# Refining a helical minibinder against a bacterial toxin

The target is a bacterial toxin, and the sequence used here may represent just one domain of it.

Target sequence: MAKVIFRQEAINDLNDIWTYTYEKWSEKQADTYYATIKITCSGIGENPTIGKEYHGINRKLLGLTSGKHIIFYQQISNERIEIVRILHERMDLENQITY

The binder is a minibinder of 72 residues in three helices.

Starting sequence: SKEFEAFMKEQKARIAKADKEGNLEELIKLLQENIAYLKKNESKMSEPELDEAKGTINSLIVLIAIVKAEQQ

The predicted pose of the binder on its target:
């Protein structure tokens, strides 16, 4: 089982997802969706190869869908996984993308 | 379309070069160019073209995060 580490940008993404979900629907739905993403991230630690390989760049990058978002991660070592970003599967082009 | 294919080929070459050089400013510029292209052309693009364009934007966002961490 690999240890799952969240990069600060991924933590910020997750908080933004919670806030958006809260504003759009409810606190209960925001809590549930947040927890679902976190559980999915823990599952990556159990099976680091579960995600889809993303080939548009010269990096080993994996992505795993949870709801409407894609969890982007890299395997750093046999025992360590880093969650890099959590991005919406459909880009919201009217909002600025934080990078 | 041939116009889309030419655009993506040029962009991917520039992305690979910017990544190799650690040129974060160029990667951010490329991200902005790809977003602008999608906004301008999305109504004329096929579903496979839209998927590729959106995938490239996502890859750039993640690559910027990776390169930024390597320099800090």
């Amino acid at each position: 089982m690999a240890k799952v580490i969240f990069r600060q940008e991924a933590i910020n993404d997750l908080n933004d997802i919670w806030t958006y979900t809260y504003e759009k629907w409810s606190e209960k739905q925001a809590d549930t969706y947040y927890a679902t993403i976190k559980i999915t991230c823990s599952g990556i630690g159990e099976n680091p190869t579960i995600g889809k390989e993303y080939h548009g760049i010269n990096r080993k990058l994996l992505g795993l869908t949870s709801g409407k978002h894609i969890i982007f991660y890299q395997q750093i070592s046999n025992e360590r996984i880093e969650i890099v970003r959590i991005l919406h599967e459909r880009m919201d082009l009217e909002n600025q993308i934080t990078y | 379309s041939k116009e889309f294919e030419a655009f993506m080929k040029e962009q991917k070459a520039r992305i690979a070069k910017a990544d190799k050089e650690g040129n974060l400013e160029e990667l951010i510029k490329l991200l902005q160019e790809n977003i602008a292209y999608l906004k301008k052309n999305e109504s004329k693009m096929s579903e496979p073209e839209l998927d590729e364009a959106k995938g490239t934007i996502n890859s750039l966002i993640v690559l910027i995060a990776i390169v930024k961490a390597e320099q800090q």

The site on the target includes strand residues such as Phe72, Gln74, Val84, Arg85 and Leu87. Loops add Arg7, a stretch from Tyr54 to Leu61 and another from Glu89 to Tyr99, while a helix supplies Glu9. All structures and binding outcomes here are computed rather than measured.

Each mutant carries one mutation and is compared with the parent, meaning the best design so far. Only an improvement makes a mutant the new parent.

## 1. D19S

With D19S, the binder is predicted to bind the target less readily. Asp19, in the binder's first helix, forms a salt bridge with target Arg59. Serine is uncharged and offers little surface for packing, so it probably gives up that interaction with nothing in exchange. The mutant cannot be placed reliably on the target, and Asp19 stays.

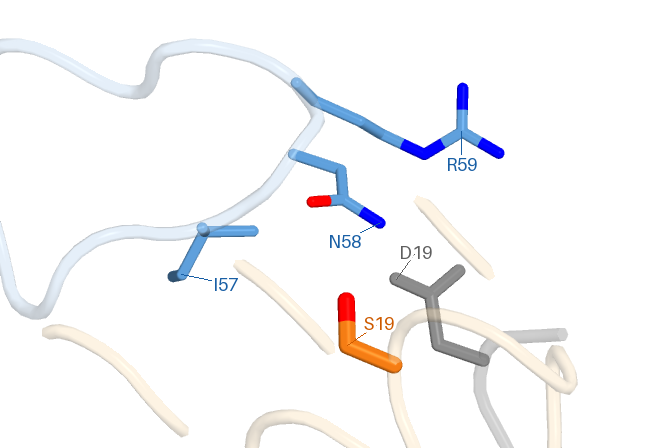
D19S near target Ile57, Asn58 and Arg59, with the old side chain in gray, the new one in orange and target residues in blue. Each close-up shows one of several predicted models, with close polar atoms joined by dashes; the description keeps to bonds found in a majority of the models.

## 2. L63D

The L63D mutant's predicted affinity is far lower than the parent's. Leu63, in the binder's third helix, rests against target Ile57 and Arg59. No trustworthy arrangement emerges for the mutant complex, but a likely problem is the cost of stripping water from a carboxylate beside a nonpolar isoleucine, even with an arginine nearby. Leu63 is kept.

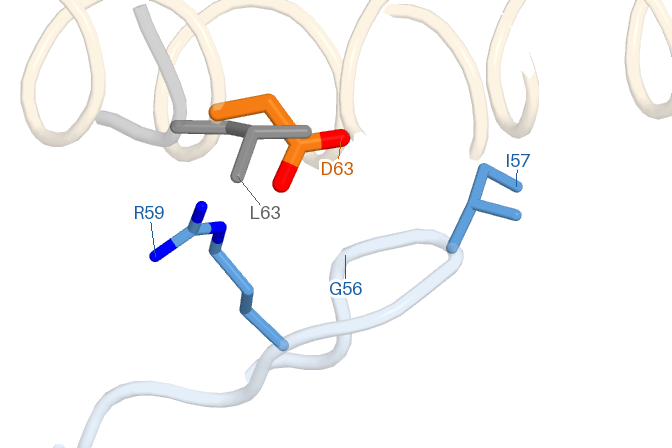
L63D beside target Gly56, Ile57 and Arg59.

## 3. A65S

What A65S does to modelled binding is improve it. In the binder's third helix, Ala65 touches target Arg85 and makes a backbone hydrogen bond to target Arg7. Serine keeps both interactions and adds hydrogen bonds to target Glu9 and Arg85, which suggests that this polar patch rewards a hydrogen-bonding side chain. Contacts also shift elsewhere, with the binder's first helix reaching target Gly56 and Ile57. This mutant becomes the parent.

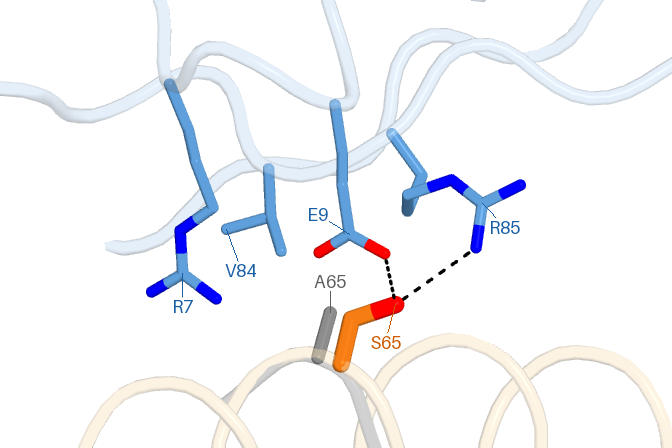
A65S among target Arg7, Glu9, Val84 and Arg85.

## 4. S59I

Carrying S59I, the binder is expected to bind far more readily. Ser59, in its third helix, hydrogen-bonds to the backbone of target His55 and touches target Ile57. Isoleucine trades these contacts for packing against target Tyr54, and covering an aromatic surface is plausibly worth more than a hydrogen bond that water could also supply.

The binder's first helix adjusts too, releasing target Gly56 and Ile57 while its Asp19 and Lys20 engage target Asn58. S59I is carried forward alongside A65S.

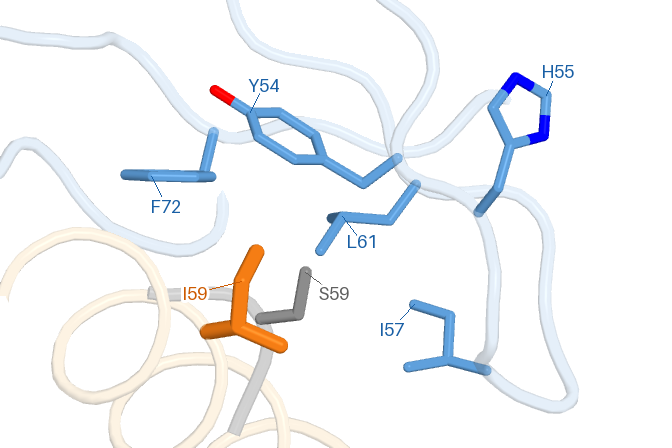
S59I with target Tyr54, His55, Ile57, Leu61 and Phe72.

## 5. N58G

Compared with the parent, the N58G mutant has a much lower computed affinity. Binder Asn58, in the third helix, lies against target Phe72 and Leu87 and hydrogen-bonds to the backbone of target His88. Glycine only grazes target Leu87 and Met91, and binder Ile57 loses its contact with that methionine. Removing the side chain probably leaves a gap, and glycine may also loosen the helix. The parent stands.

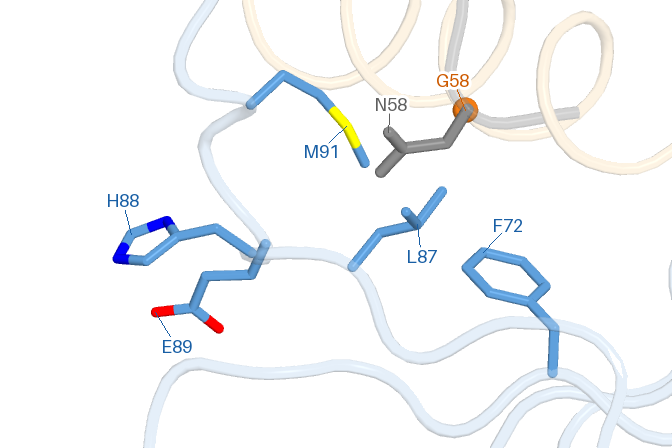
N58G facing target Phe72, Leu87, His88, Glu89 and Met91.

## 6. V62E

The predicted effect of V62E is to reduce binding sharply. Val62, in the binder's third helix, nestles among target Leu61, Phe72 and Arg85. Glutamate might seem a partner for the arginine, but it would bring a charge against two hydrophobic side chains. That mismatch is the likely cause, although the mutant yields no dependable placement to inspect. Val62 remains.

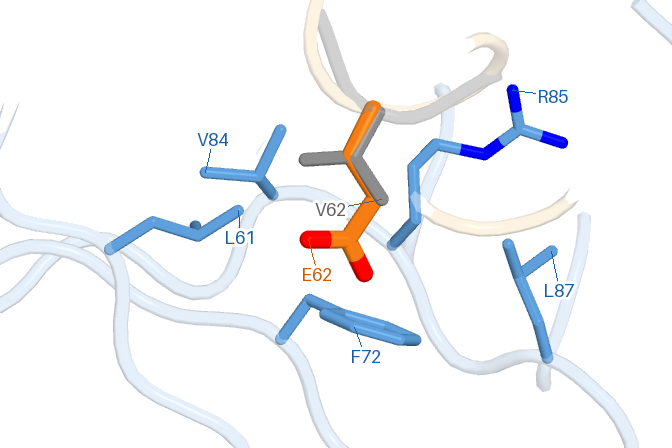
V62E laid onto the parent's pose, with target Leu61, Phe72, Val84, Arg85 and Leu87.

## 7. S65N

With S65N, the binder is modelled as binding about as before. Asparagine preserves the binder's backbone hydrogen bond to target Arg7, along with the hydrogen bond and packing at target Arg85. The bond to target Glu9 disappears, while binder Ile64 gains contact with target Tyr99. The patch seems to accept more than one pattern of hydrogen bonds, and without a gain Ser65 stays.

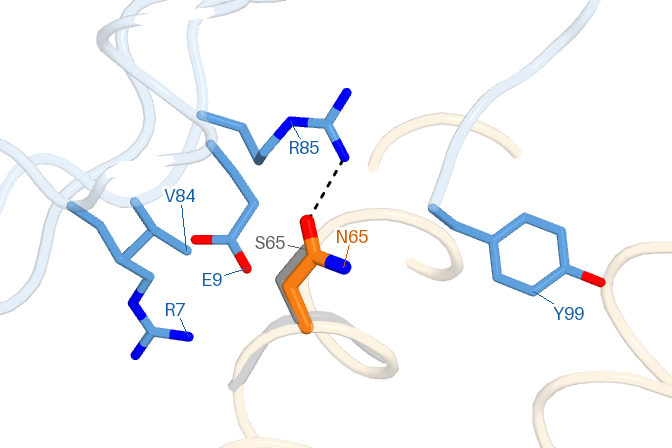
S65N near target Arg7, Glu9, Val84, Arg85 and Tyr99.

## 8. I66Q

The I66Q mutant's expected affinity is lower than the parent's. Ile66, late in the binder's third helix, leans on target Arg59 and Val84. Glutamine still touches both and adds hydrogen bonds to target Arg7 and Gln74, so the contacts alone do not explain the decline. Perhaps the new bonds fail to repay the cost of taking an amide out of water. Ile66 is retained.

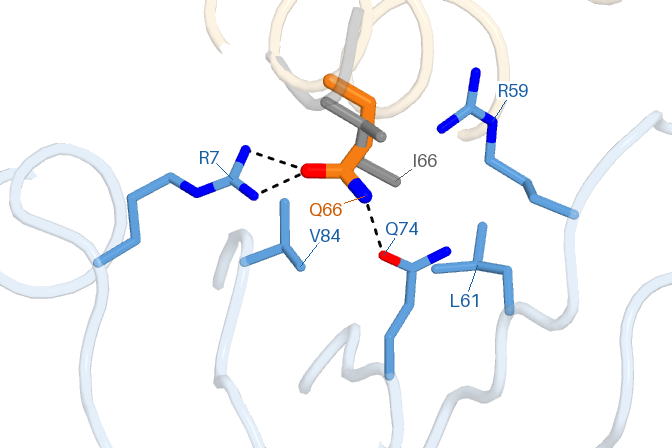
I66Q among target Arg7, Arg59, Leu61, Gln74 and Val84.

## 9. D51Y

What D51Y does to predicted binding is reduce it greatly. Asp51, early in the binder's third helix, forms a salt bridge with target Arg90, whereas tyrosine finds no consistent partner. Binder Leu38 and Lys39 also part from target Leu93, and binder Lys20 from target Asn58. In this parent, the damage may reflect a wider loosening of the interface beyond the lost charge pair. The mutation is discarded.

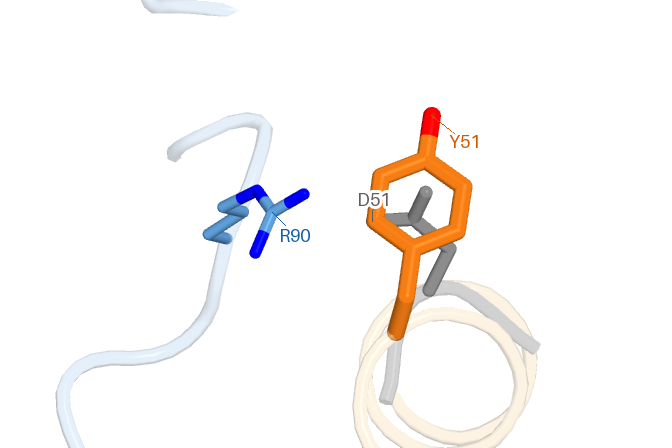
D51Y beside target Arg90.

## 10. V62A

Given V62A, the binder is predicted to bind less readily. Alanine still reaches target Phe72 but loses valine's contacts with target Leu61 and Arg85. The penalty is milder than with glutamate, suggesting that underfilling this largely hydrophobic spot costs less than putting a charge in it. The parent keeps Val62.

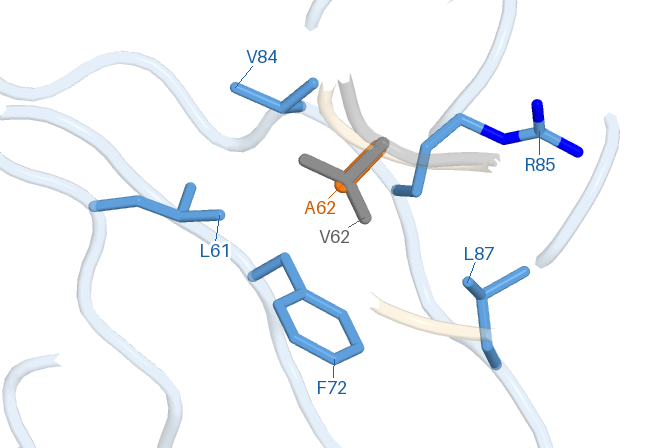
V62A with target Leu61, Phe72, Val84, Arg85 and Leu87.

## 11. I57M

The I57M mutant's computed affinity is about the same as the parent's. Binder Ile57, in the third helix, touches target Met91, and the longer methionine reaches target Leu93 as well. Other contacts appear, including a hydrogen bond from binder Lys54 to the backbone of target Met91. These additions bring no clear benefit, possibly because ordering a flexible methionine has its own cost. The parent is unchanged.

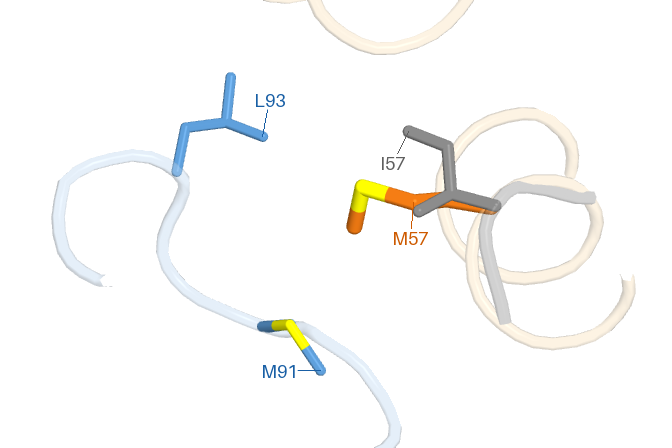
I57M next to target Met91 and Leu93.

## 12. K54Y

The modelled effect of K54Y is to improve binding. Lys54, in the binder's third helix, lies against target Arg90, bringing two positive charges together. Tyrosine removes that pairing and spreads across target Arg90, Met91 and Leu93. Nearby, binder Leu50 meets target Arg90, and binder Ile35 replaces binder Ile57 against target Met91. Both charge relief and the ring's broad surface may contribute. K54Y joins A65S and S59I in the parent.

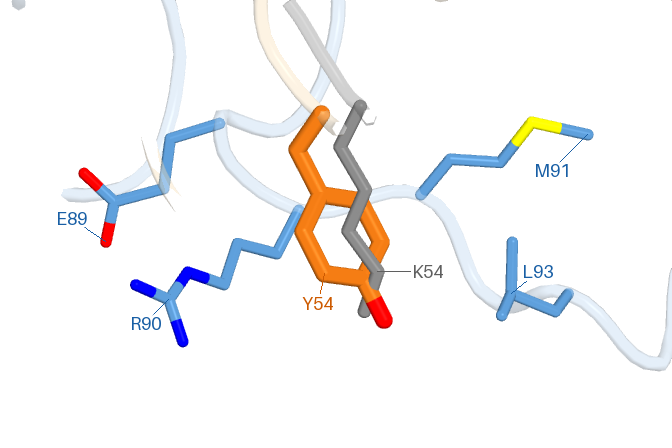
K54Y alongside target Glu89, Arg90, Met91 and Leu93.

## 13. D19I

With D19I, the binder is expected to bind much as before. Binder Asp19 has a salt bridge to target Arg59 and a hydrogen bond to the backbone of target Asn58. Isoleucine instead settles against target Ile57 and Arg59. Unlike serine in the starting design, it seems large enough to make up for the lost polar interactions through packing. Asp19 stays.

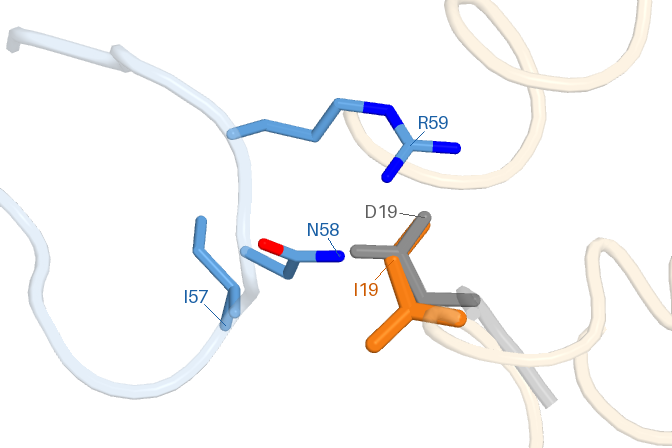
D19I near target Ile57, Asn58 and Arg59.

## 14. V62K

Against the parent, the V62K mutant's predicted affinity is far lower. Binder Val62 fits against target Leu61, Phe72 and Arg85, but with lysine the binder finds no convincing position. Lysine would probably bury a long, charged side chain close to the positive arginine. Since both charge signs fare badly, this spot appears to need a nonpolar residue, and valine is kept.

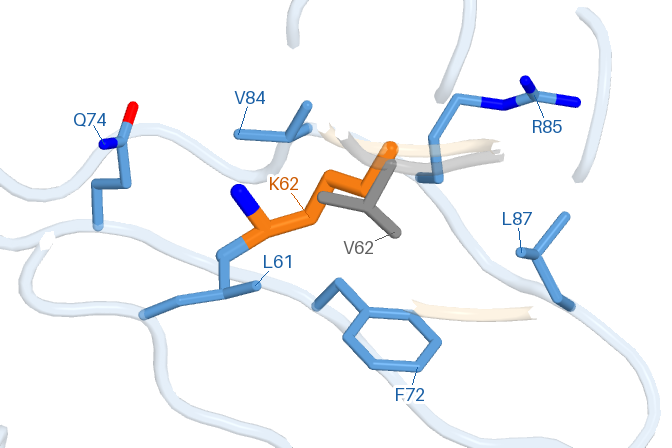
V62K among target Leu61, Phe72, Gln74, Val84, Arg85 and Leu87.

## 15. D51Y

What D51Y does to computed binding, in a parent that now carries K54Y, is essentially nothing. The salt bridge to target Arg90 is lost again, but this time tyrosine hydrogen-bonds to target Lys52, and the binder's second helix holds on to target Leu93. Binder Tyr54 may secure this region well enough to make the bridge dispensable. Asp51 stays, but the comparison with mutant 9 shows how much a mutation's effect can depend on its parent.

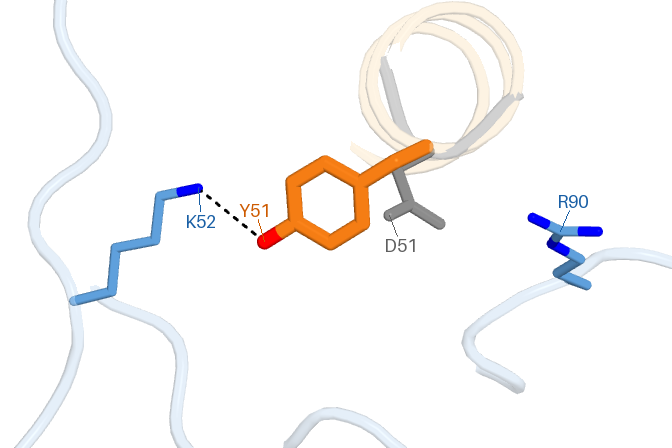
D51Y with target Lys52 and Arg90.

## 16. L63A

Carrying L63A, the binder is predicted to bind about as readily as before. Binder Leu63 contacts target Ile57 and Arg59, while alanine merely brushes the isoleucine, which binder Asp19 now touches too. Leucine's bulk therefore seems unnecessary in this parent, and the earlier result with aspartate more likely reflects added charge than lost packing. The mutation is not adopted.

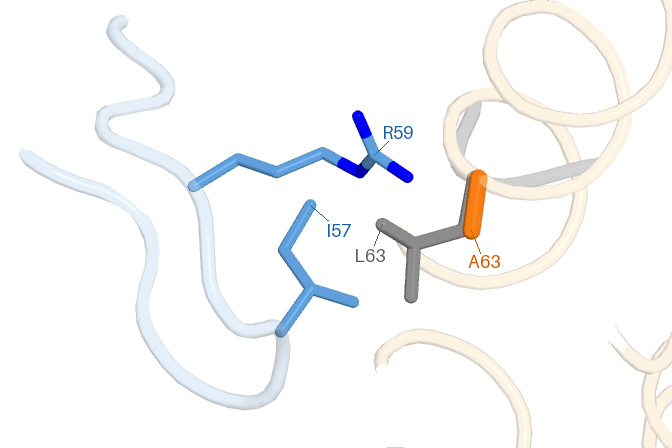
L63A beside target Ile57 and Arg59.

## 17. I28F

The I28F mutant's modelled affinity roughly matches the parent's. At this position in the binder's second helix, both isoleucine and phenylalanine lie against target Tyr99. Binder Ile64 loses touch with that tyrosine, while binder Ile57 and Ile66 pick up target Met91 and Gln74, respectively. The ring appears to redistribute packing without improving it, so the parent retains Ile28.

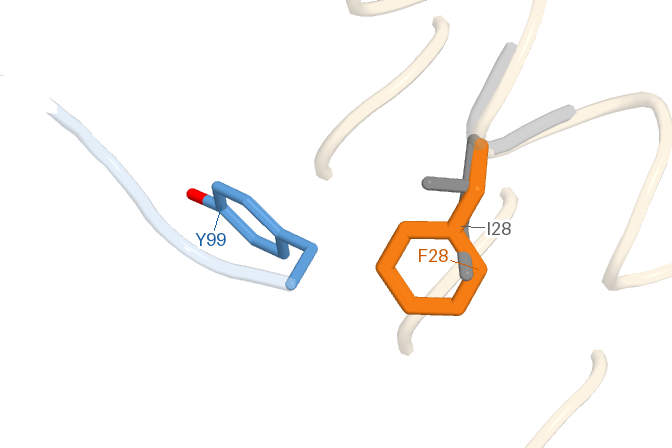
I28F next to target Tyr99.

## 18. Y54R

The expected effect of Y54R is to reduce binding. Binder Tyr54 spans target Arg90, Met91 and Leu93, whereas arginine touches only Arg90 and again sets a positive charge beside it. Binder Leu50 and Asp51 also lose their hold on target Arg90, as does binder Ile35 on target Met91. Lysine and arginine both trail tyrosine, supporting the inference that this loop prefers a broad, neutral side chain. The tyrosine stays.

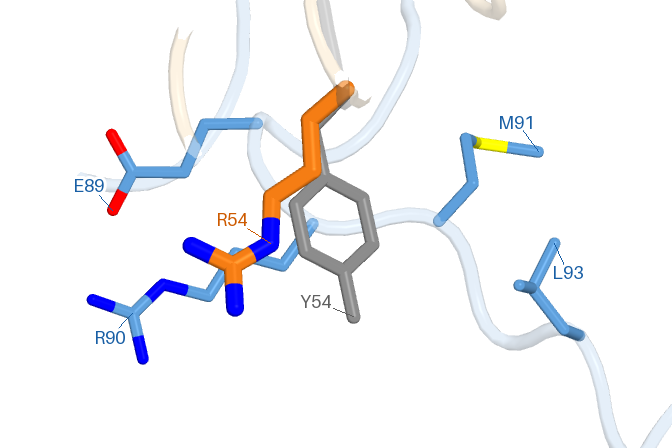
Y54R alongside target Glu89, Arg90, Met91 and Leu93.

## 19. S65Y

With S65Y, the binder is computed to bind about as well as before. Tyrosine replaces serine's hydrogen bonds with one to the backbone of target Glu9, and lies across target Arg7, Glu9, Val84 and Arg85. Elsewhere, some contacts lapse, including that of binder Leu50 with target Arg90. Gains and losses apparently balance, and Ser65 is kept.

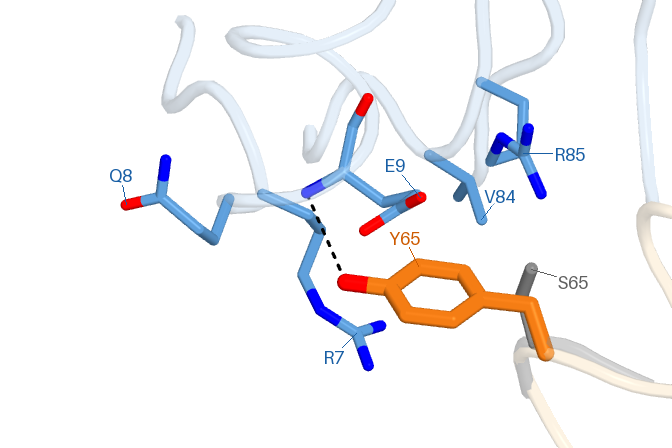
S65Y among target Arg7, Gln8, Glu9, Val84 and Arg85.

## The resulting design

The best design combines A65S, S59I and K54Y, all in the third helix. It is predicted to bind far better than the starting design, and its interface is modelled with confidence.

Final sequence: SKEFEAFMKEQKARIAKADKEGNLEELIKLLQENIAYLKKNESKMSEPELDEAYGTINILIVLISIVKAEQQ

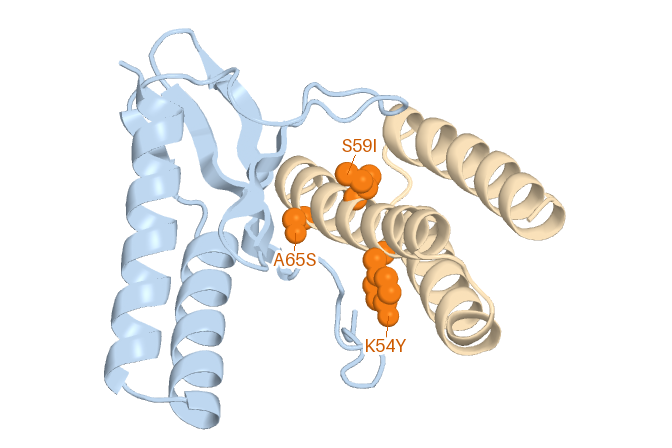
The whole final complex, with the target in pale blue, the binder in pale orange and the side chains that differ from the start as orange spheres.

## What this target wants from a binder

The predictions favor an interface carried by the binder's third helix. At its center, binder Val62 supplies a compact hydrophobic group for target Leu61 and Phe72, while binder Asn58 combines packing with a hydrogen bond to the target backbone. Isoleucine suits binder position 59, against target Tyr54, and position 66, against target Val84 and Arg59. A neutral aromatic at binder position 54 covers target Arg90, Met91 and Leu93.

Around that center, the predictions allow more choice. Binder position 65 favors a side chain able to hydrogen-bond, with serine, asparagine and tyrosine faring alike. Position 19 accepts either a salt-bridging aspartate or a well-packed isoleucine, and positions 28, 57 and 63 tolerate the nonpolar replacements tried.

The changes to avoid in the binder, on these predictions, are a charge or a smaller side chain at 62, aspartate at 63, glycine at 58, a positive charge at 54, glutamine at 66 and serine at 19. Binder Asp51 is best left paired with target Arg90, since tyrosine is tolerated in its place only once the binder also has Tyr54.